The target is a bacterial PPC domain-containing protein.

Target sequence: MEVIKGEGSYDLIFIRFDPGEGILENINKIIKGKNIKTGIVISGIGSLSVCRIHGMNAGNPPNLLNRYKEYYEIKGAIELSSIQGVIADQKPHLHIVASKGKEVLTGHMEEGCTVFSFAEVVILKTDAINLIRKMHYPENIEQLTKLL

Starting binder: SDADDLKLLKELQALPGYDELSERDKIALFGLHKYSRLMDKAEAEYKAALKRNGGDENAPEPKRIKAEYNSHRAGLNAVRDIFGNPFQI

Folding the sequences together gives this model.
């Protein structure tokens, strides 16, 4: 386990997405345009016409090297209940919770999540700490760590 | 160095599940580890250089090593851009 502390000021960025807009695509544009190196997507709600995610699966027996992505997509009138995650070195890692009727879809947010009526997303931007994800020994997976 | 690369490759080849990886994922695994380790090495060299220069981050030596660190960071990002990130699920 690694604990990384930052002290400093924070900016709140409120984003209203309109019908037909791609959420992750525009979050990436905002990250670049506002030079968001470190941040948190602390809230994301609304409705989607398309929800696209990936989940995780693994070989048998499961290990860290035999994991793979499985992609899922649903279309329709979809409730967006959560977007959250961490932006490190301008790279967002976001998870989503959405539902269509009784069907719940949750996982790693992909491009293609498209707004139905509106979506509201809040980003907490900070320069108090620089973060990156890179390979970490001994588990040999990418881990969140301090960027020099 | 080529010797450092060969050592890393042998370490990765010994991991459980390595042989079941695709060639694309084997290349990604190598590149992600290589640049992450180069960043770790440059960071250690930076801290030592900073101590030698009285904590002056703007001195030529620590500044040069930080540029080397950032070059390795660019290499890490290039691996992700080319091969995706199959190990961040």
């Amino acid at each position: 386990m690694e604990v990384i502390k930052g002290e400093g000021s924070y900016d709140l960025i409120f984003i209203r997405f309109d019908p037909g807009e791609g959420i992750l695509e525009n979050i990436n544009k905002i990250i670049k345009g506002k030079n968001i190196k470190t941040g948190i997507v602390i809230s994301g709600i609304g409705s989607l016409s398309v929800c696209r995610i990936h989940g995780m699966n693994a070989g048998n027996p499961p290990n860290l090297l035999n994991r793979y992505k499985e992609y899922y997509e649903i279309k329709g009138a979809i409730e967006l209940s959560s977007i959250q995650g961490v932006i490190a070195d301008q790279k967002p890692h976001l998870h989503i919770v959405a539902s269509k009727g009784k069907e719940v879809l949750t996982g790693h947010m992909e491009e293609g999540c498209t707004v139905f009526s509106f979506a509201e997303v809040v980003i907490l931007k900070t320069d108090a700490i620089n973060l990156i994800r890179k390979m970490h020994y001994p588990e040999n997976i990418e881990q969140l760590t301090k960027l020099l | 160095s080529d010797a450092d690369d060969l050592k890393l490759l042998k370490e990765l080849q010994a991991l459980p599940g390595y042989d079941e990886l695709s060639e694309r994922d084997k290349i990604a695994l190598f590149g992600l580890h290589k640049y992450s380790r180069l960043m770790d090495k440059a960071e250690a060299e930076y801290k030592a250089a900073l101590k030698r220069n009285g904590g002056d981050e703007n001195a030529p030596e620590p500044k040069r090593i930080k540029a080397e660190y950032n070059s390795h960071r660019a290499g890490l990002n290039a691996v992700r851009d080319i091969f995706g990130n199959p190990f961040q699920i």

Nothing here was measured; every structure and outcome is a computed prediction.

## Design 1: L29→I and M39→E

The starting binder served as the first parent. In its second helix, L29 grazed target L65 and M135, while M39 lay against target K134. The design was a poorer predicted binder, and both replacements were dropped. E39 gained a salt bridge to K134, but I29 made no lasting contact. Lost hydrophobic packing may have outweighed the new charge pair.

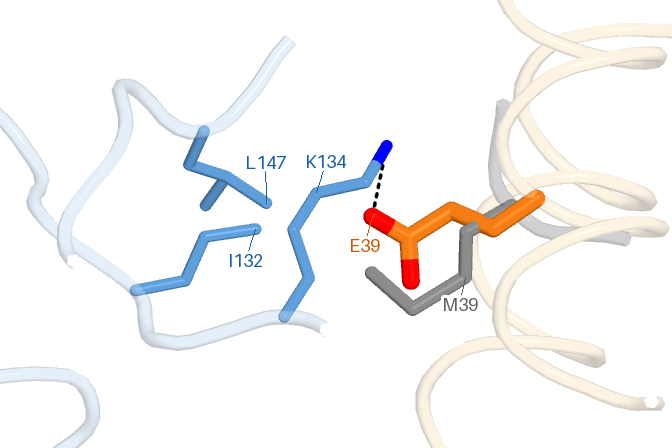
M39→E beside target I132, K134 and L147, with the old side chain gray, the new one orange and target residues blue. In every panel, a dashed line is a polar contact in that particular model; the text goes by what most predictions agree on, which may be fewer bonds.

## Design 2: L32→F and Q88→W

L32, in helix 2, rested on target M135, and Q88, in the tail, only brushed the surface around target H93. Predicted affinity was essentially unchanged, so the parent stayed. F32 reached target E142 as well, and W88 lay against H93, H108 and R133, but the added contact brought no evident benefit.

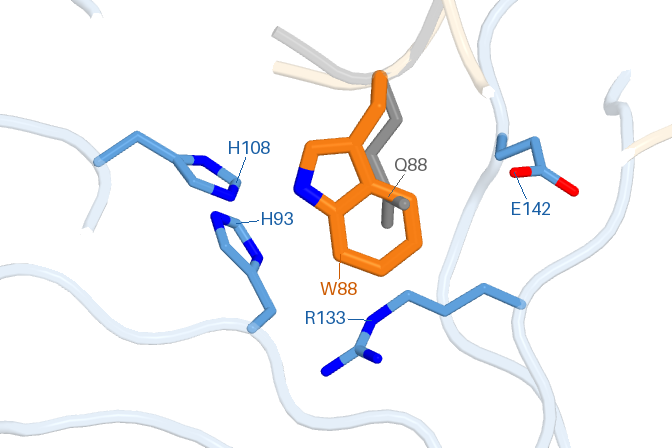
Q88→W with target H93, H108, R133 and E142.

## Design 3: H33→N and P86→T

H33, in helix 2, touched target M135 and hydrogen-bonded to N140; P86, in the tail, had no persistent contact. The pair was expected to enhance affinity, and this design became the parent. N33 kept only the M135 contact, and T86 skimmed target Y68. Elsewhere, binder E20 and N77 gained hydrogen bonds to target N66 and D89, so the benefit may have come from a shift in how the binder sat.

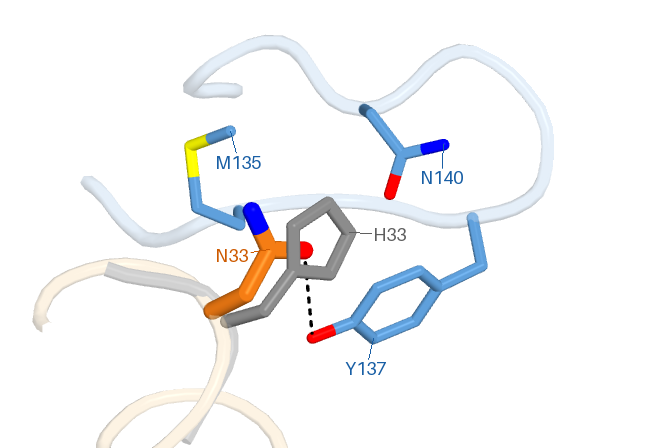
H33→N with target M135, Y137 and N140.

## Design 4: M39→I and R73→K

M39 lay on target K134, while R73, in helix 3, touched target L147 and formed a salt bridge with D89. This design scored below the parent and was set aside. I39 still met K134, and K73 kept the bridge while trading L147 for I132. Binder N77 lost its hydrogen bond to D89, a possible cause that neither replacement can be singled out for.

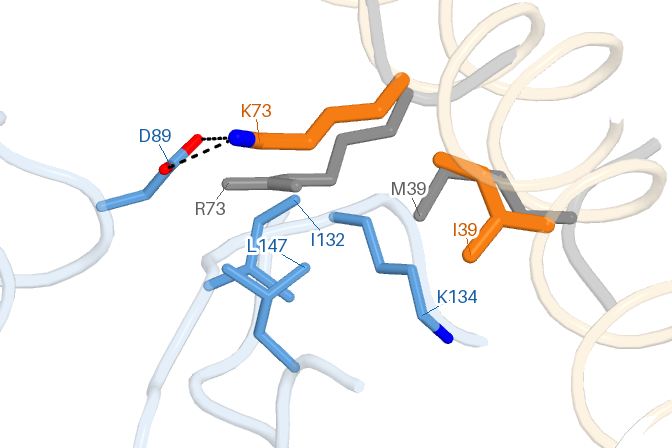
R73→K and M39→I with target D89, I132, K134 and L147.

## Design 5: L12→F and E20→Q

L12, in helix 1, just reached target N140, and the loop residue E20 hydrogen-bonded to target N66. The design scored level with the parent, which was retained. F12 remained peripheral and Q20 kept the hydrogen bond, suggesting that this contact did not need a charge.

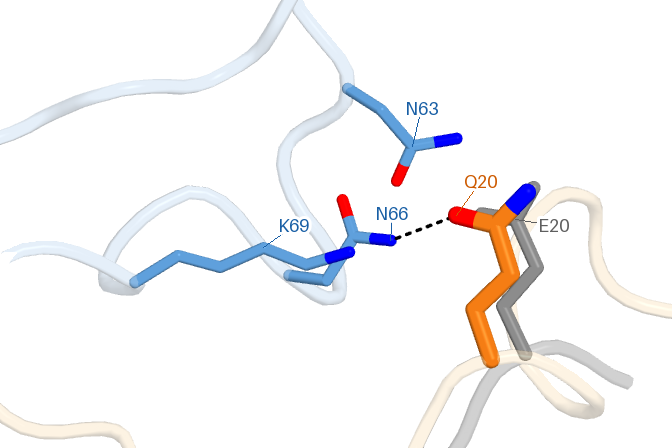
E20→Q with target N63, N66 and K69.

## Design 6: L21→E and I89→L

The loop residue L21 leaned on target L65. The terminal I89 touched target H93 and I141, with a backbone hydrogen bond to H93. No real change in affinity was predicted, and neither replacement was kept. E21 still lay against L65, while L89 retained only the packing on H93. Both positions seemed tolerant.

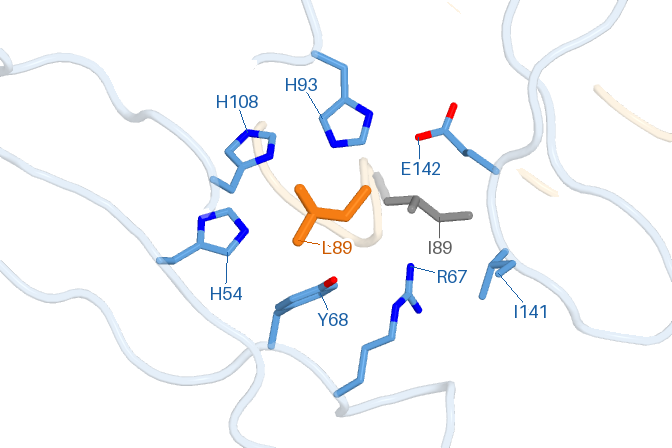
I89→L with target H54, R67, Y68, H93, H108, I141 and E142.

## Design 7: N33→F and I89→L

N33 contacted target M135, and I89 sat by target H93 and I141. The result was a comparable predicted binder, leaving the parent in place. F33 extended to target N140, while L89 touched H93 and R133 and made a backbone hydrogen bond to H108. That the same leucine settled differently here and in design 6 suggested a mobile tail.

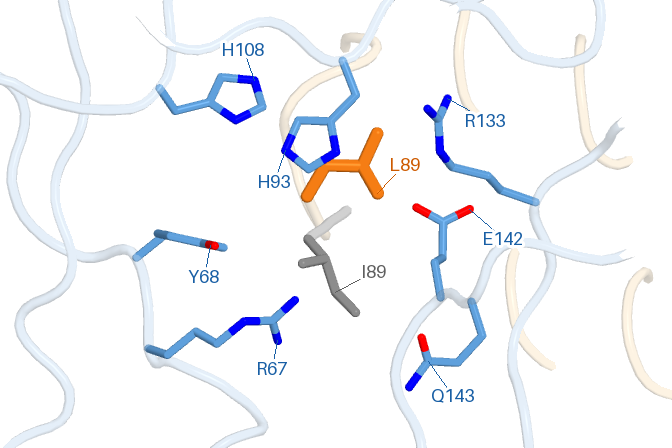
I89→L with target R67, Y68, H93, H108, R133, E142 and Q143.

## Design 8: L32→M and N70→E

L32 rested on target M135, and N70, in helix 3, scarcely reached target L147. Together the replacements were predicted to stabilize the complex, and both were carried forward. M32 spanned M135 and E142, E70 stayed marginal, and binder R37 gained a hydrogen bond to target N140. Phenylalanine had reached the same two residues without benefit, so methionine's flexibility may have mattered, although E70 could also have contributed.

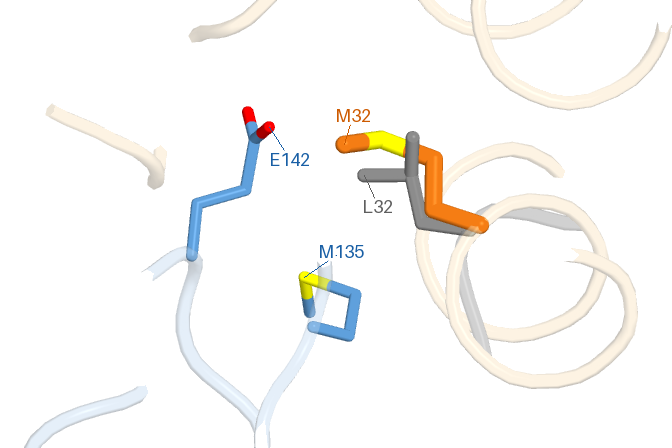
L32→M with target M135 and E142.

## Design 9: E20→Y and Y46→R

E20 hydrogen-bonded to target N66, and Y46, in helix 2, lay against the target's terminal L148. The design was expected to be a weaker binder and was discarded. Y20 touched N66 without the hydrogen bond, while R46 still reached L148. Either the missing bond or the loss of an aromatic face against the leucine could account for this.

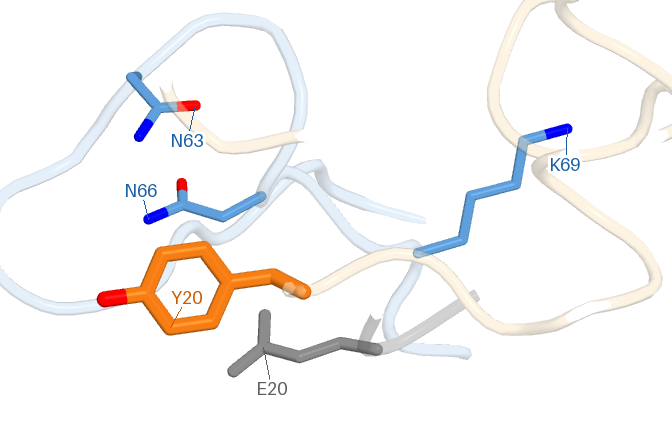
E20→Y with target N63, N66 and K69.

## Design 10: S36→D and R37→K

In helix 2, S36 nestled against target K134 and M135, hydrogen-bonding to the M135 backbone, and R37 bonded to target N140. These replacements were expected to reduce affinity sharply and were not kept. D36 gained a salt bridge to K134 but lost the backbone bond, and K37 made no stable contact. Aspartate cannot donate a hydrogen bond as serine does, and lysine is shorter than arginine, so two polar anchors probably failed together.

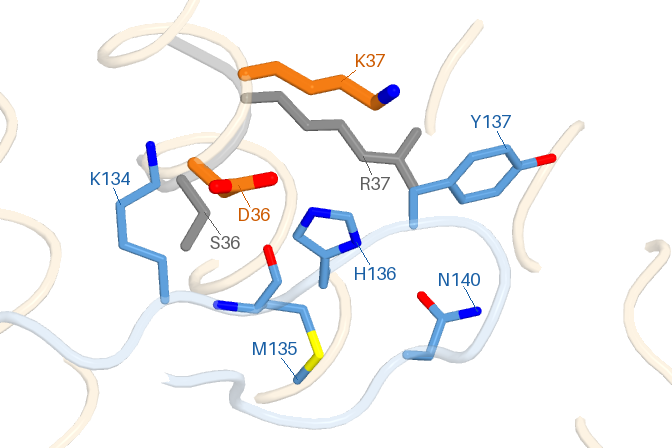
S36→D and R37→K with target K134, M135, H136, Y137 and N140.

## Design 11: P16→F and L21→F

In the loop after helix 1, P16 grazed target N63 and L65, and L21 leaned on L65. Predicted affinity hardly moved, and the parent stood. F16 met target P61 and N63, and F21 covered L65 and N66. These contacts may have been too exposed to add much.

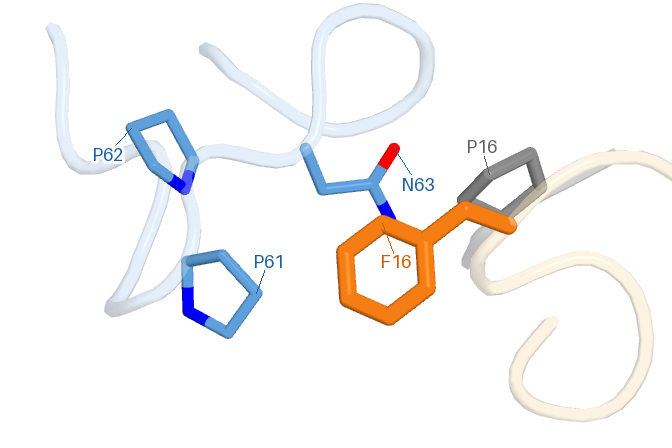
P16→F with target P61, P62 and N63.

## Design 12: L29→F and R73→L

L29 touched target L65, while R73 formed a salt bridge with target D89 and lay along I132 and L147. This design was a better predicted binder and became the parent. F29 spanned target L65, M135 and N140, whereas L73 gave up the bridge and made only glancing contacts. Binder R37 also gained contact with target Y137, and N77 a hydrogen bond to K91. The ring filling a largely hydrophobic patch is a plausible explanation, though it was not tested alone.

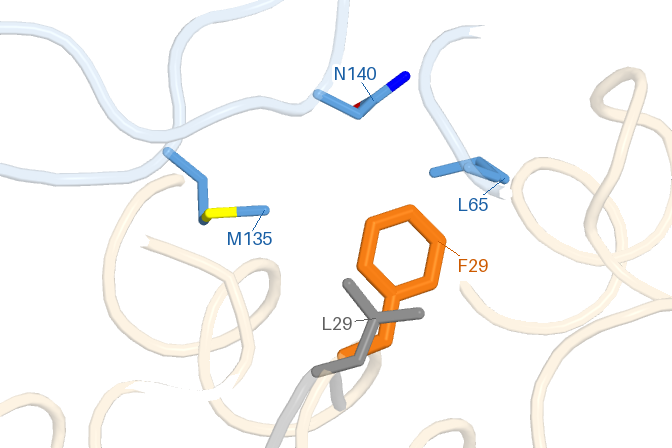
L29→F with target L65, M135 and N140.

## Design 13: L15→N and M32→F

The loop residue L15 lay on target L65 and N140, and M32 on target M135 and E142. The pair was predicted to destabilize the complex and was dropped. N15 hydrogen-bonded to N140 but left L65, while F32 kept methionine's partners. Uncovering L65 may have been costly, as may a rigid ring at position 32.

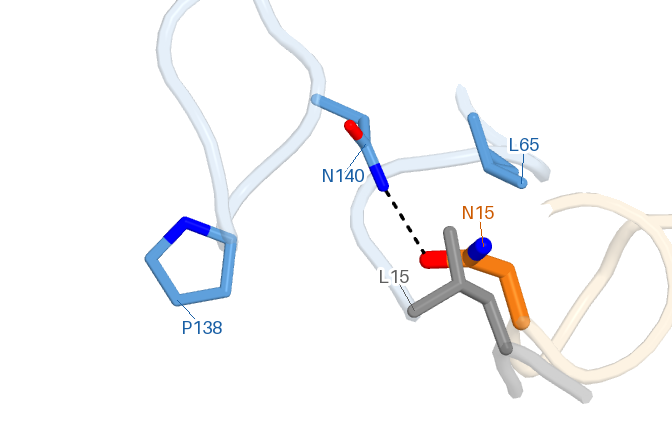
L15→N with target L65, P138 and N140.

## Design 14: P16→D and F29→A

P16 brushed target N63 and L65, and F29 covered target L65, M135 and N140. The design scored below the parent, which was retained. D16 was as peripheral as the proline, but A29 only just reached N140. Removing the ring probably left the hydrophobic patch unfilled.

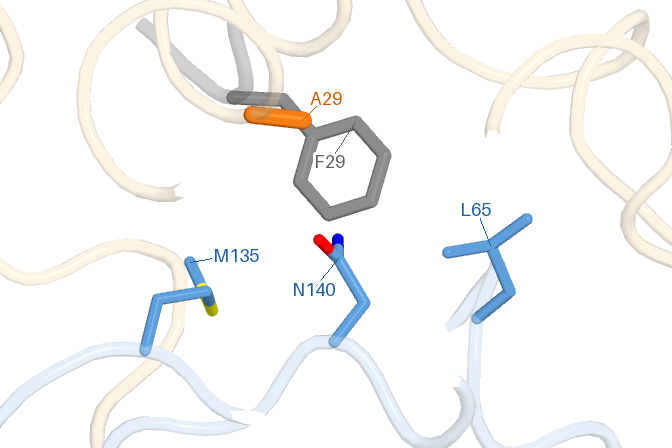
F29→A with target L65, M135 and N140.

## Design 15: F29→R and Y46→Q

F29 sat across target L65, M135 and N140, and Y46 against target L148. A weaker binder was predicted, so neither replacement went forward. Q46 still touched L148. R29 kept L65 and hydrogen-bonded to the side chain and backbone of N140, but it lost M135, and binder R37 lost its own bond to N140. The new polar contacts apparently did not make up for two aromatic rings.

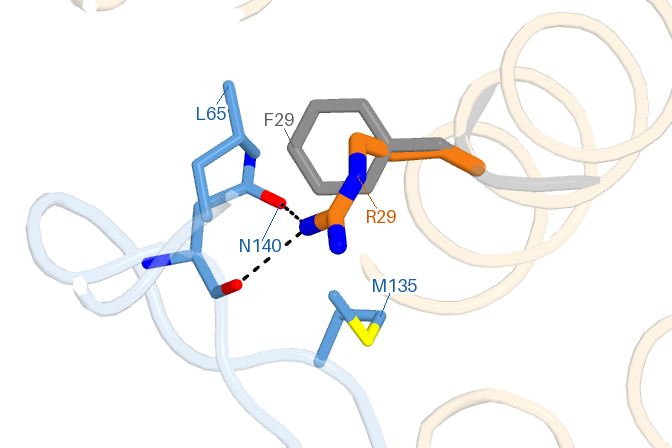
F29→R with target L65, M135 and N140.

## Design 16: M39→W and F87→K

M39 lay on target K134, and F87, in the tail, skimmed target R67 and E142. The design was a much poorer predicted binder and was discarded. W39 spread over target I132, K134, T145 and L147, while K87 had no lasting contact. Binder R37 and N77 lost their bonds to N140 and K91, and binder Y69 no longer packed against L148. The bulky indole may have pushed the helices out of position, though losing F87 could also have mattered.

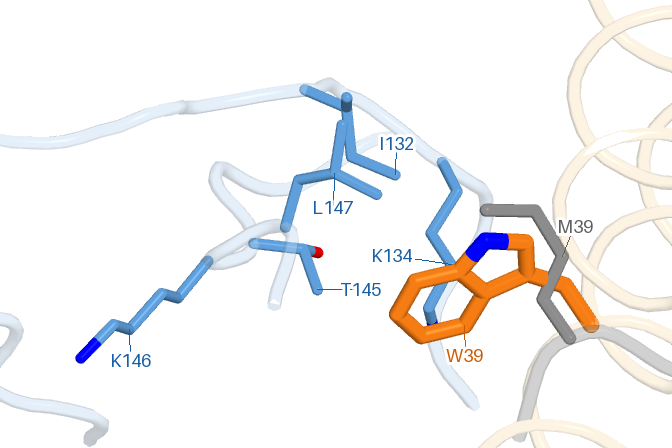
M39→W with target I132, K134, T145, K146 and L147.

## Design 17: F29→W and R37→I

F29 covered target L65, M135 and N140, while R37 lay against target Y137 and hydrogen-bonded to N140. The replacements were expected to reduce affinity, and the parent stayed. W29 kept all of phenylalanine's partners, but I37 lost touch with the target. That points toward the missing arginine, although tryptophan may also have fitted less well.

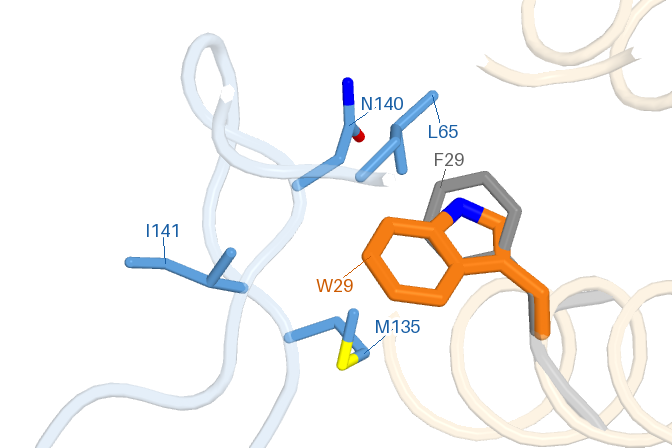
F29→W with target L65, M135, N140 and I141.

## Design 18: L12→Y and G17→R

L12 just reached target N140, and the loop residue G17 grazed target N63 and L65. This design scored below the parent and was set aside. Y12 remained marginal, while R17 hydrogen-bonded to N63 and to the backbone of target P61 and P62. Binder L15 and R37, however, both lost their hold on N140. Replacing the flexible glycine may have reshaped the loop at the expense of those contacts.

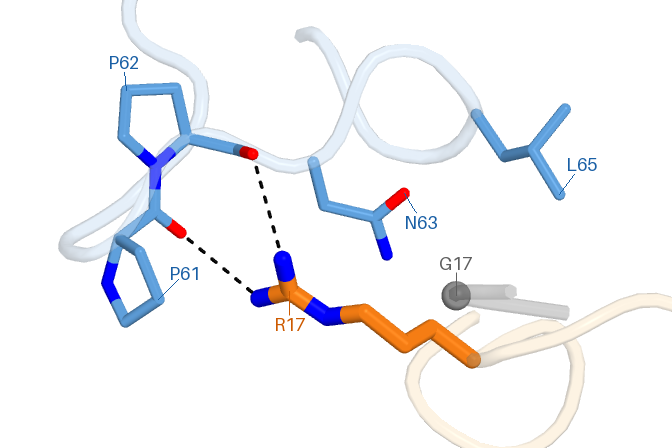
G17→R with target P61, P62, N63 and L65.

## Design 19: F29→L and N77→R

F29 spanned target L65, M135 and N140, and N77, in helix 3, hydrogen-bonded to target D89 and K91. The pair was predicted to destabilize the complex and was not kept. L29 reached only L65, and R77 formed a salt bridge with D89 but lost the bond to K91. Reduced coverage of the patch and a positive charge near K91 could both have contributed.

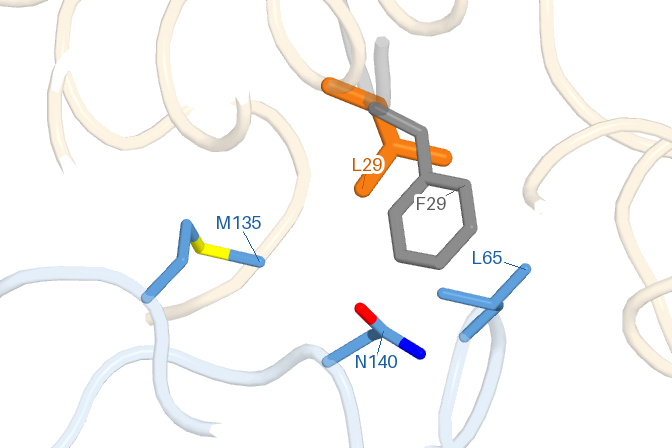
F29→L with target L65, M135 and N140.

## The overall best design

Design 12 was the best of the run, a far better predicted binder than the start, with a confidently modelled interface. It carried L29→F, L32→M, H33→N, N70→E, R73→L and P86→T.

Final binder: SDADDLKLLKELQALPGYDELSERDKIAFFGMNKYSRLMDKAEAEYKAALKRNGGDENAPEPKRIKAEYESHLAGLNAVRDIFGNTFQI

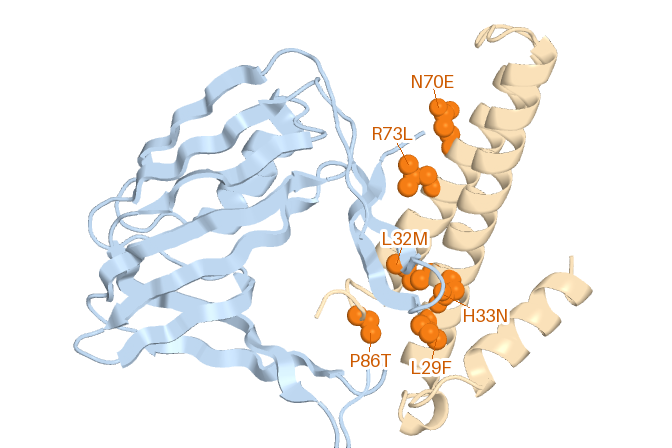
The final complex, with the target pale blue, the binder pale orange and side chains that differ from the start as orange spheres.

## What this target wants

Replacements always came in pairs, so preferences at single positions are inferences. The predictions favored hydrophobic cover over target L65 and M135, supplied by binder L15, F29 and M32. Phenylalanine appeared to suit position 29 best, since every design that replaced it scored lower.

They also favored keeping the polar anchors: binder S36 on the target's M135 backbone, R37 on N140 and Y137, and a neutral N77 between D89 and K91. Binder D40 and R80, never varied, formed salt bridges with target K134 and E142. Methionine at 39 was preferred against target K134, and binder Y46 and Y69 provided aromatic surfaces for the target's terminal L148, with Y69 also covering L147.

The predictions argued against bulk at 39, a charge at 36, a shorter side chain at 37, and new salt bridges or hydrogen bonds gained at the cost of existing contacts. The salt bridge from position 73 was dispensable, and larger rings at 16, 21 and 88 added contact without improving predicted affinity.